Designing a minibinder against a bacterial nucleotidyltransferase substrate binding protein

The starting design was a helical minibinder of 93 residues that laid its first and third helices against a mostly helical face of a bacterial nucleotidyltransferase substrate binding protein. All structures and binding outcomes described here were computed, not measured.

Target sequence: MNEMLNDKLANFSKALFRLKEGLLESGYALCLDGTLQRFEFTFETAWKAMKKFLLVEGFDCASPRDCLKKAFQSGYIKNEKIWLDMVKDRNLSSRIYDEKDAKAIYDRVKENYENEFEKLEVFLKEKIKTL

Starting binder sequence: SDEIDRLYREVLAIFRAFHPFSDQGNVNGDEEYDRLKRLMRDAIEKIKALLKKDKGNQRLLSDMLDFAEEVLNLIQDDQDDSRAAAARAAAAQ

Computed backbone of the complex, before any changes:
């Protein structure tokens, strides 16, 4: 069980590191697409990590939104609204060629979401010690 | 190049089709997981073929290959989780 949690955390940490690298590259259309891809992958690994951690604590999440609610209630995340905004932005990525929406998502990642991912990583690194 | 750009968009499209986020949760069955894995494996082979012949784009192609393989692993992990959840539900009945 702890081994499975370590694997999920490692996947999330690697994805977050790659996202942070992408945020240092700005102003290019290909750089924008690359950063959005890294956001989407980081978000996916983050919520799957939270889902696995919550399952170990006895909470089986019925849906991604249910997972975020339980994560908020259990203290994994402090700002449920920002994470629900990430859900909307992840879903917008399925309509990939709206460049104005892509730029807006990039700005939200840089200004808000990257920091939320870092807070979660710190929490999970401490939480795994008690599970 | 146009070929590399098309291949990147192919990989990205597979990733984005893999787990459409909805309030209904993940609705993929084994057939959809297998389809997405097959599509990604085919894309990986195309990337590997380009790595053998496109000496000017090695880093870009290597990064794309790493991402494609990470996505393939993510698809398999999600399929495993889905099967485990189904087994838990069956055992509870």
């Amino acid at each position: 069980m702890n081994e499975m949690l370590n694997d999920k955390l490692a996947n999330f940490s690697k994805a977050l590191f790659r996202l942070k690298e992408g945020l240092l590259e700005s102003g290019y259309a290909l750089c924008l697409d690359g950063t959005l891809q890294r956001f989407e992958f980081t978000f996916e690994t983050a919520w799957k990590a939270m889902k696995k951690f919550l399952l170990v604590e006895g909470f089986d999440c019925a849906s991604p939104r249910d997972c975020l609610k339980k994560a908020f209630q259990s203290g994994y995340i402090k700002n449920e609204k920002i994470w629900l905004d990430m859900v909307k932005d992840r879903n917008l990525s399925s309509r990939i060629y709206d460049e104005k929406d892509a730029k807006a998502i990039y700005d939200r990642v840089k200004e808000n979401y990257e920091n939320e991912f870092e807070k979660l990583e710190v929490f999970l690194k401490e939480k795994i010690k008690t599970l | 190049s146009d070929e590399i750009d098309r291949l990147y968009r192919e990989v990205l499209a597979i990733f984005r089709a893999f787990h459409p986020f909805s309030d209904q949760g993940n609705v993929n069955g084994d057939e959809e997981y297998d389809r997405l894995k097959r599509l990604m494996r085919d894309a990986i082979e195309k990337i590997k073929a380009l790595l053998k012949k496109d000496k000017g784009n090695q880093r870009l192609l290597s990064d794309m290959l790493d991402f494609a393989e990470e996505v393939l692993n993510l698809i398999q992990d999600d399929q495993d989780d889905s099967r485990a959840a189904a087994a838990r539900a069956a055992a509870a009945q």

At the center, the binder's F15, F67, V71 and L74 gathered around the target's F41. From helix 1, the binder's L12 touched target Q37, R16 paired with target E40, and F21 rested on a patch including target W47 and P64. Along helix 3, the binder's E70, D78 and D81 formed salt bridges with the target's K14, R18, K48, K8 and K52.

Trial 1. A84E, in the binder's helix 3, was predicted to stabilize the complex. Alanine had made no lasting contact, whereas glutamate reached the target's K52 and formed a salt bridge. The binder's R88 lost its bridge to target D60, but an extra acid beside this lysine-rich surface apparently outweighed that. The mutation was carried forward into the best design so far.

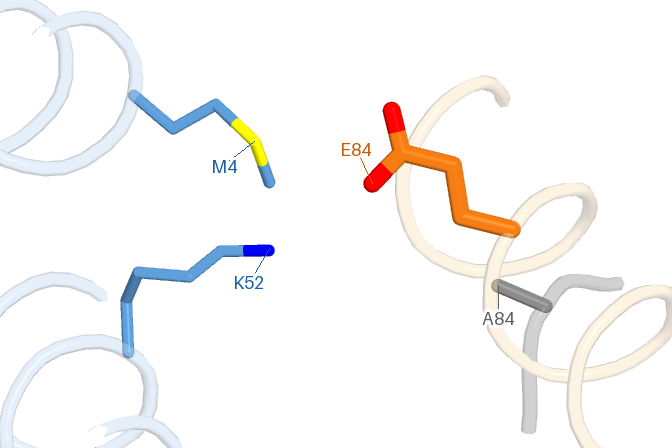
A84E beside the target's M4 and K52, with the old side chain in gray, the new one in orange and target residues in blue. These views use one predicted model apiece and draw its polar contacts as dashes; the text counts only contacts that most of the models share.

Trial 2. F67L, also in helix 3, was predicted to destabilize the complex. Phenylalanine had lain against the target's Q37, R38 and F41, and leucine touched only Q37. The smaller side chain probably could not cover the surface that a flat ring had spanned, so F67 stayed.

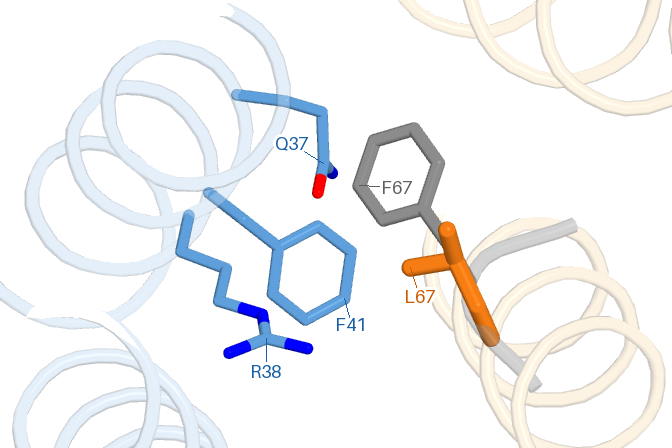
F67L with the target's Q37, R38 and F41.

Trial 3. With D77W in helix 3, the prediction was a less stable complex. Aspartate had formed a salt bridge with the target's K8, while tryptophan leaned on K8 and N11. Added surface seemed a poor substitute for a complementary charge at this polar site, and D77 was retained.

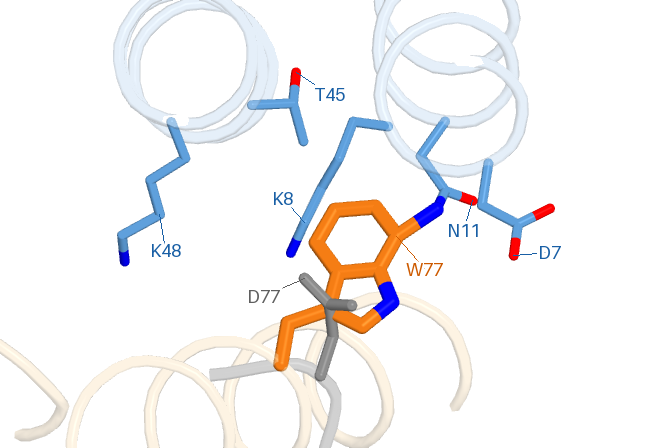
D77W among the target's D7, K8, N11, T45 and K48.

Trial 4. E84F revisited the first mutated position and was predicted to destabilize the complex. The salt bridge to the target's K52 gave way to a hydrophobic contact with target M4. Glutamate had now outperformed both alanine and phenylalanine, suggesting that its charge mattered more than bulk, and it remained.

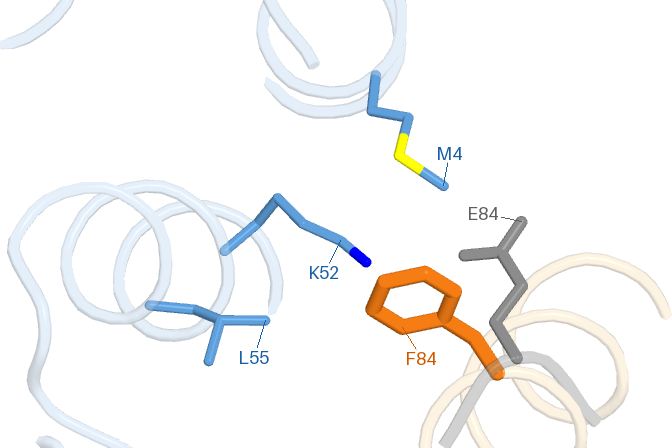
E84F near the target's M4, K52 and L55.

Trial 5. R16Y, in helix 1, left the predicted stability about the same. Arginine had formed a salt bridge with the target's E40, hydrogen-bonded to the backbone of S93 and touched S94. Tyrosine engaged only E40, through packing and a hydrogen bond. The lost contacts had little apparent net cost, but without a gain the mutation was not kept.

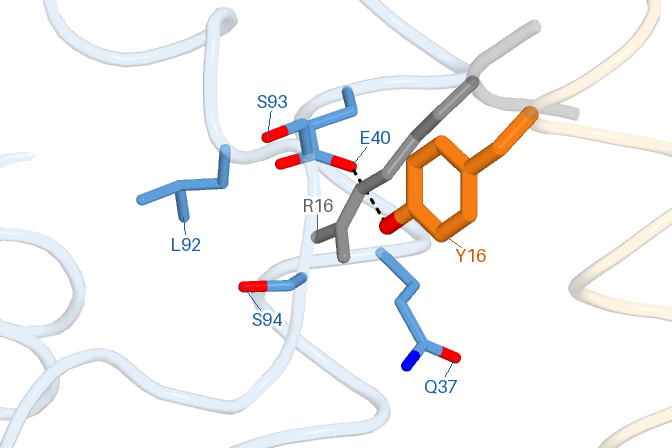
R16Y with the target's Q37, E40, L92, S93 and S94.

Trial 6. R16D reversed the charge at that position and made no appreciable difference to predicted stability. All of arginine's contacts vanished, and aspartate sat close to the like charge of the target's E40. These contacts did not explain the tolerance, but both substitutions suggested that R16 contributed less than its appearance implied. Arginine was left in place.

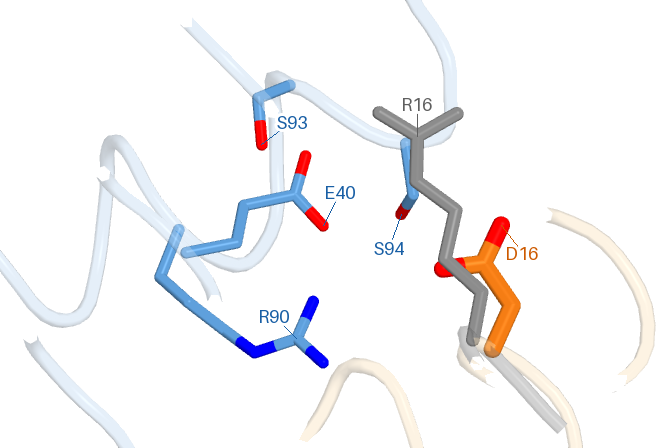
R16D with the target's E40, R90, S93 and S94.

Trial 7. F67Y was predicted neither to stabilize nor to destabilize the complex. Tyrosine covered the target's Q37, R38 and F41 just as phenylalanine had, and its hydroxyl found no new partner. Set beside the leucine result, this pointed to the aromatic ring as the useful feature. The best design so far kept F67.

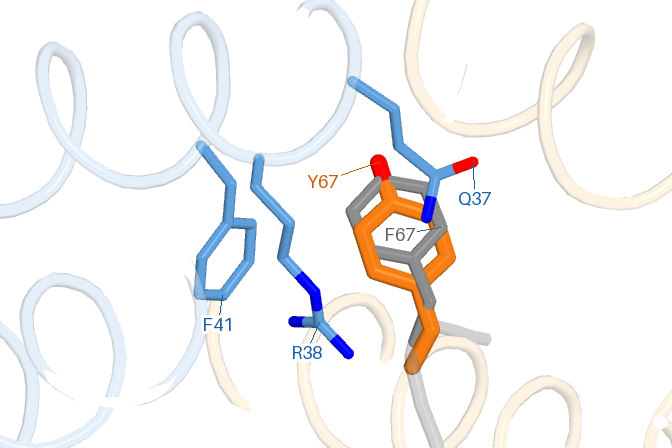
F67Y against the target's Q37, R38 and F41.

Trial 8. Destabilization was predicted for E70H, in helix 3. Glutamate had touched the target's K14 and F41 and, in the best design so far, formed a salt bridge with target R38. Histidine preserved the packing but not the bridge, while the binder's D63 picked up R38. Either the lost charge or the added ring could have been responsible, and this trial alone could not separate them. The mutation was dropped.

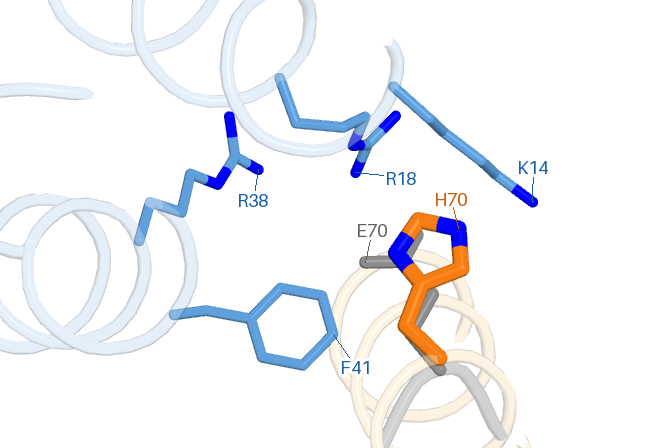
E70H among the target's K14, R18, R38 and F41.

Trial 9. E70Y was predicted to destabilize the complex strongly. Tyrosine also gave up the bridge to the target's R38, although it touched N11, K14 and F41 and hydrogen-bonded to the backbone of N11. New contacts were therefore no guarantee of improvement, and a large ring may have fitted poorly between the helices. Glutamate stayed.

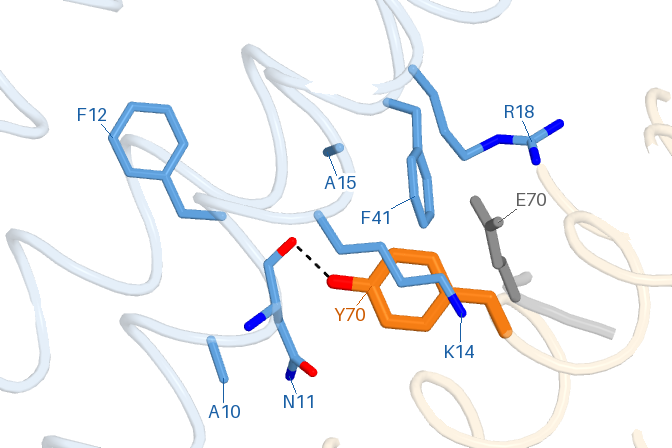
E70Y with the target's A10, N11, F12, K14, A15, R18 and F41.

Trial 10. For H19S, in helix 1, the calculation predicted a more stable complex. Histidine had packed against and hydrogen-bonded to the target's E44, with a backbone hydrogen bond to target R90. Serine hydrogen-bonded to both. Nearby, the binder's S22 gained a hydrogen bond to target E44, and binder D23 replaced F21 against target P64. Removing the ring may have let this stretch settle differently. S19 joined E84 in the best design so far.

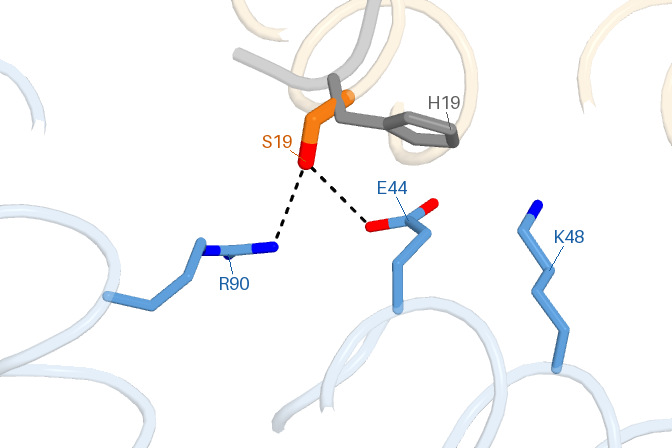
H19S with the target's E44, K48 and R90.

Trial 11. F15R, in helix 1, brought a large predicted destabilization. Phenylalanine had nestled against the target's E40, F41 and E44. Arginine still touched F41 and formed salt bridges with both glutamates, but it also approached the positive charge of target R90, and the binder's S19 and S22 lost their hydrogen bonds to E44. The new bridges probably could not repay the loss of a hydrophobic ring at the center of the interface. F15 was retained.

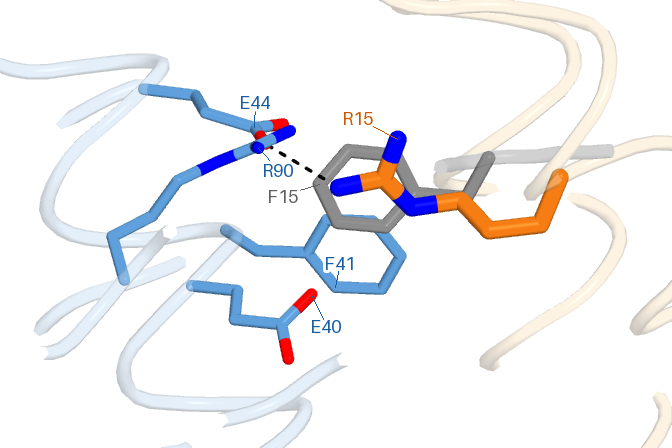
F15R among the target's E40, F41, E44 and R90.

Trial 12. E70F was predicted to destabilize the complex. Glutamate had by now been bridging the target's R18 and R38 while touching K14 and F41. Phenylalanine lay against target N11, K14 and A15 instead, and the binder's pose shifted, altering contacts as far away as helix 1. Like histidine and tyrosine, this ring seemed hard to accommodate, and it was discarded.

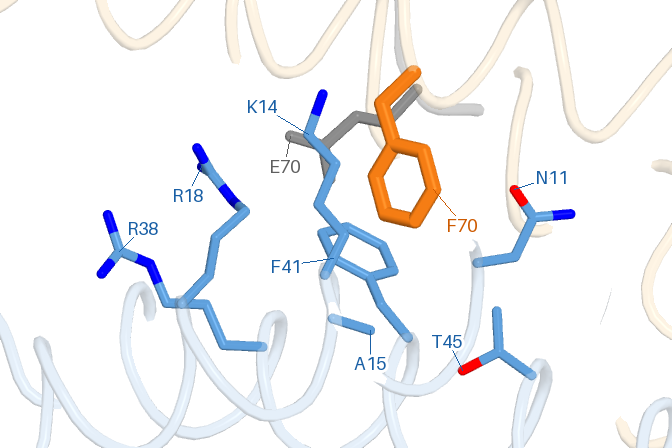
E70F with the target's N11, K14, A15, R18, R38, F41 and T45.

Trial 13. E70S was predicted to stabilize the complex. Serine surrendered the salt bridges to the target's R18 and R38, but kept touching F41 and hydrogen-bonded to K14. The binder's D66 also gained a salt bridge with that lysine. Since serine lacked a charge too, lost charge alone could not account for the results with the three rings, and bulk was the likelier problem. S70 was carried forward with S19 and E84.

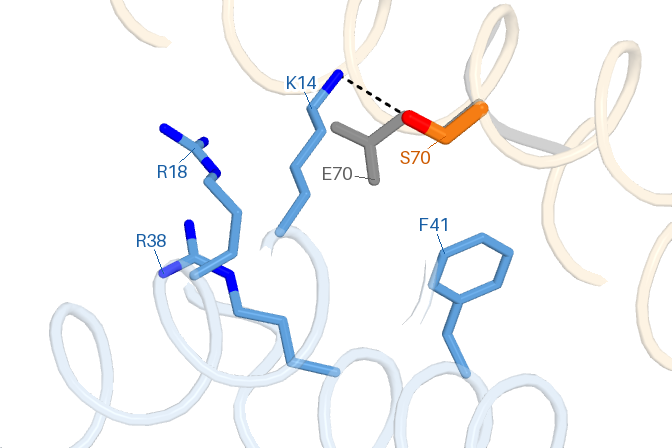
E70S among the target's K14, R18, R38 and F41.

Trial 14. The complex was predicted to be far less stable with D23L, in helix 1. Aspartate had touched the target's P64 and formed a salt bridge with R90, despite lying near the like charge of E44. Leucine made no persistent contact, and the binder's S22 lost a hydrogen bond to target K48. The aspartate probably helped to anchor this end of the helix, and it stayed.

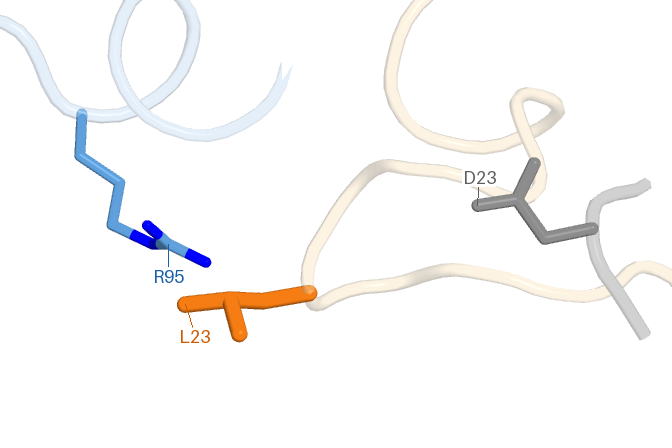
D23L with the target's R95, the old binder laid onto the new pose.

Trial 15. Predicted stability was essentially unchanged by S19L. Serine's hydrogen bonds to the target's E44 and R90 were replaced by simple packing against E44. Neither those bonds nor a small side chain therefore seemed essential, and the earlier gain may have come mainly from removing histidine. Serine was kept.

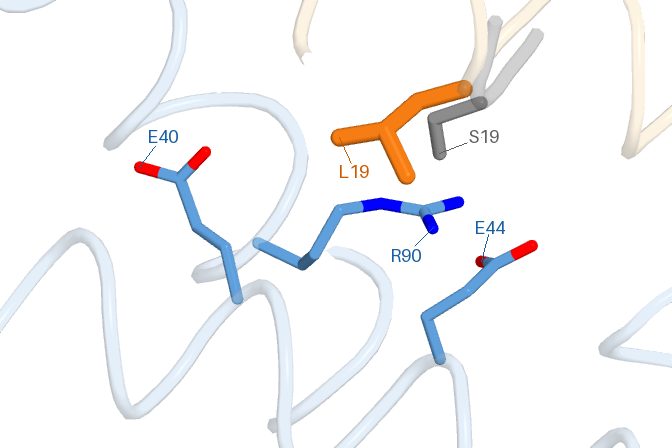
S19L with the target's E40, E44 and R90.

Trial 16. N73H, in helix 3, was predicted to be about neutral for stability. Asparagine had only grazed the target's N11, and histidine formed a hydrogen bond with it. Such a bond may gain little when both partners could otherwise bond to water. The mutation was not adopted.

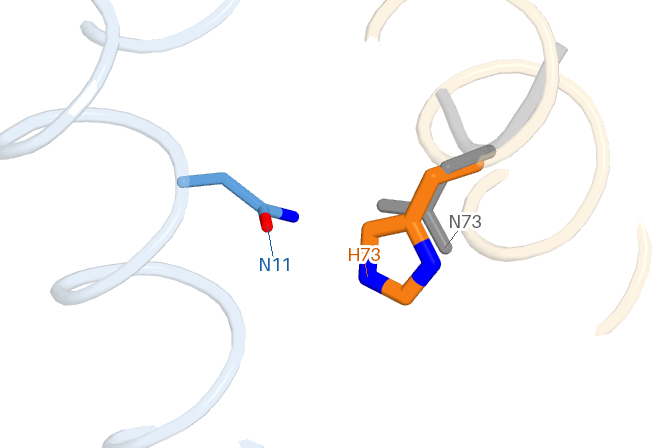
N73H beside the target's N11.

Trial 17. D81W, farther along helix 3, was predicted to destabilize the complex. Aspartate had bridged the target's K8 and K52, whereas tryptophan rested on K51, K52 and L55. As at binder positions 77 and 84, an aromatic side chain seemed to suit the lysines less well than an acid, so D81 remained.

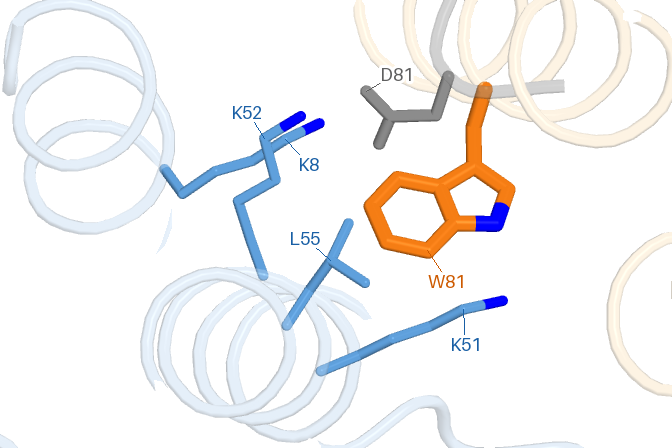
D81W with the target's K8, K51, K52 and L55.

Trial 18. S19K produced no real change in predicted stability. In place of serine's two hydrogen bonds, lysine formed a salt bridge with the target's E40, hydrogen-bonded to S94 and the backbone of R90, and touched E44 and R90. Repulsion from R90 may have offset these gains, or the position may simply have been permissive, as leucine suggested. Serine again stayed.

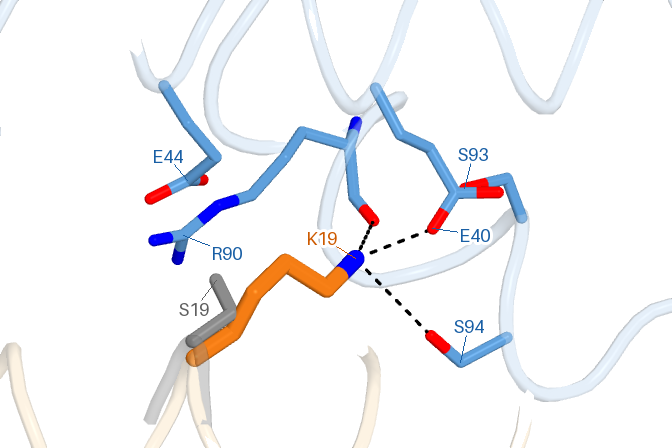
S19K with the target's E40, E44, R90, S93 and S94.

Trial 19. A strong destabilization was predicted for L74K, in helix 3. Leucine had packed against the target's F41 and E44. Lysine kept those contacts, reached target T45 and formed a salt bridge with E44, but came close to the like charge of target K48. The binder's S22 also lost its hydrogen bond to K48. As with F15R, placing a charge in the hydrophobic center probably cost more than a bridge returned, and leucine was retained.

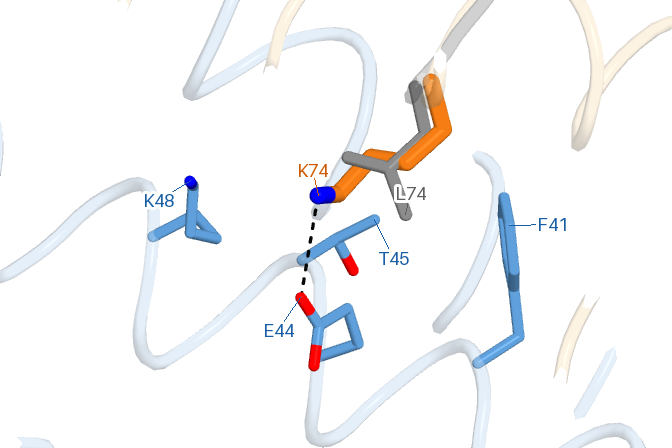
L74K among the target's F41, E44, T45 and K48.

The best design overall came from trial 13 and carried H19S, E70S and A84E. It was predicted to form a far more stable complex than the starting design, and its interface was modelled with confidence.

Final binder sequence: SDEIDRLYREVLAIFRAFSPFSDQGNVNGDEEYDRLKRLMRDAIEKIKALLKKDKGNQRLLSDMLDFAESVLNLIQDDQDDSREAAARAAAAQ

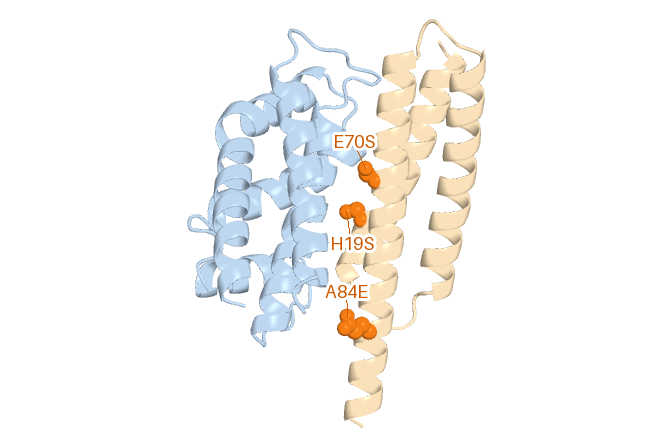
The whole final complex, with the target in pale blue, the binder in pale orange and the side chains that differ from the start as orange spheres.

For this target, the predictions favored a hydrophobic center around its F41, built from the binder's F15, L74 and an aromatic ring at position 67, alongside the untested V71. Around that center they favored acids: binder D77, D81 and E84 facing the target's K8 and K52, and binder D23 facing target R90. Binder position 70 did best with a small serine. Position 19 did better with serine than histidine but also accepted leucine or lysine, and positions 16 and 73 tolerated the changes tried. The predictions argued against positive charges at binder positions 15 and 74, leucine at 67, rings at 70, and hydrophobic replacements for the acids at 23, 77, 81 and 84, even where the new side chain made more contacts.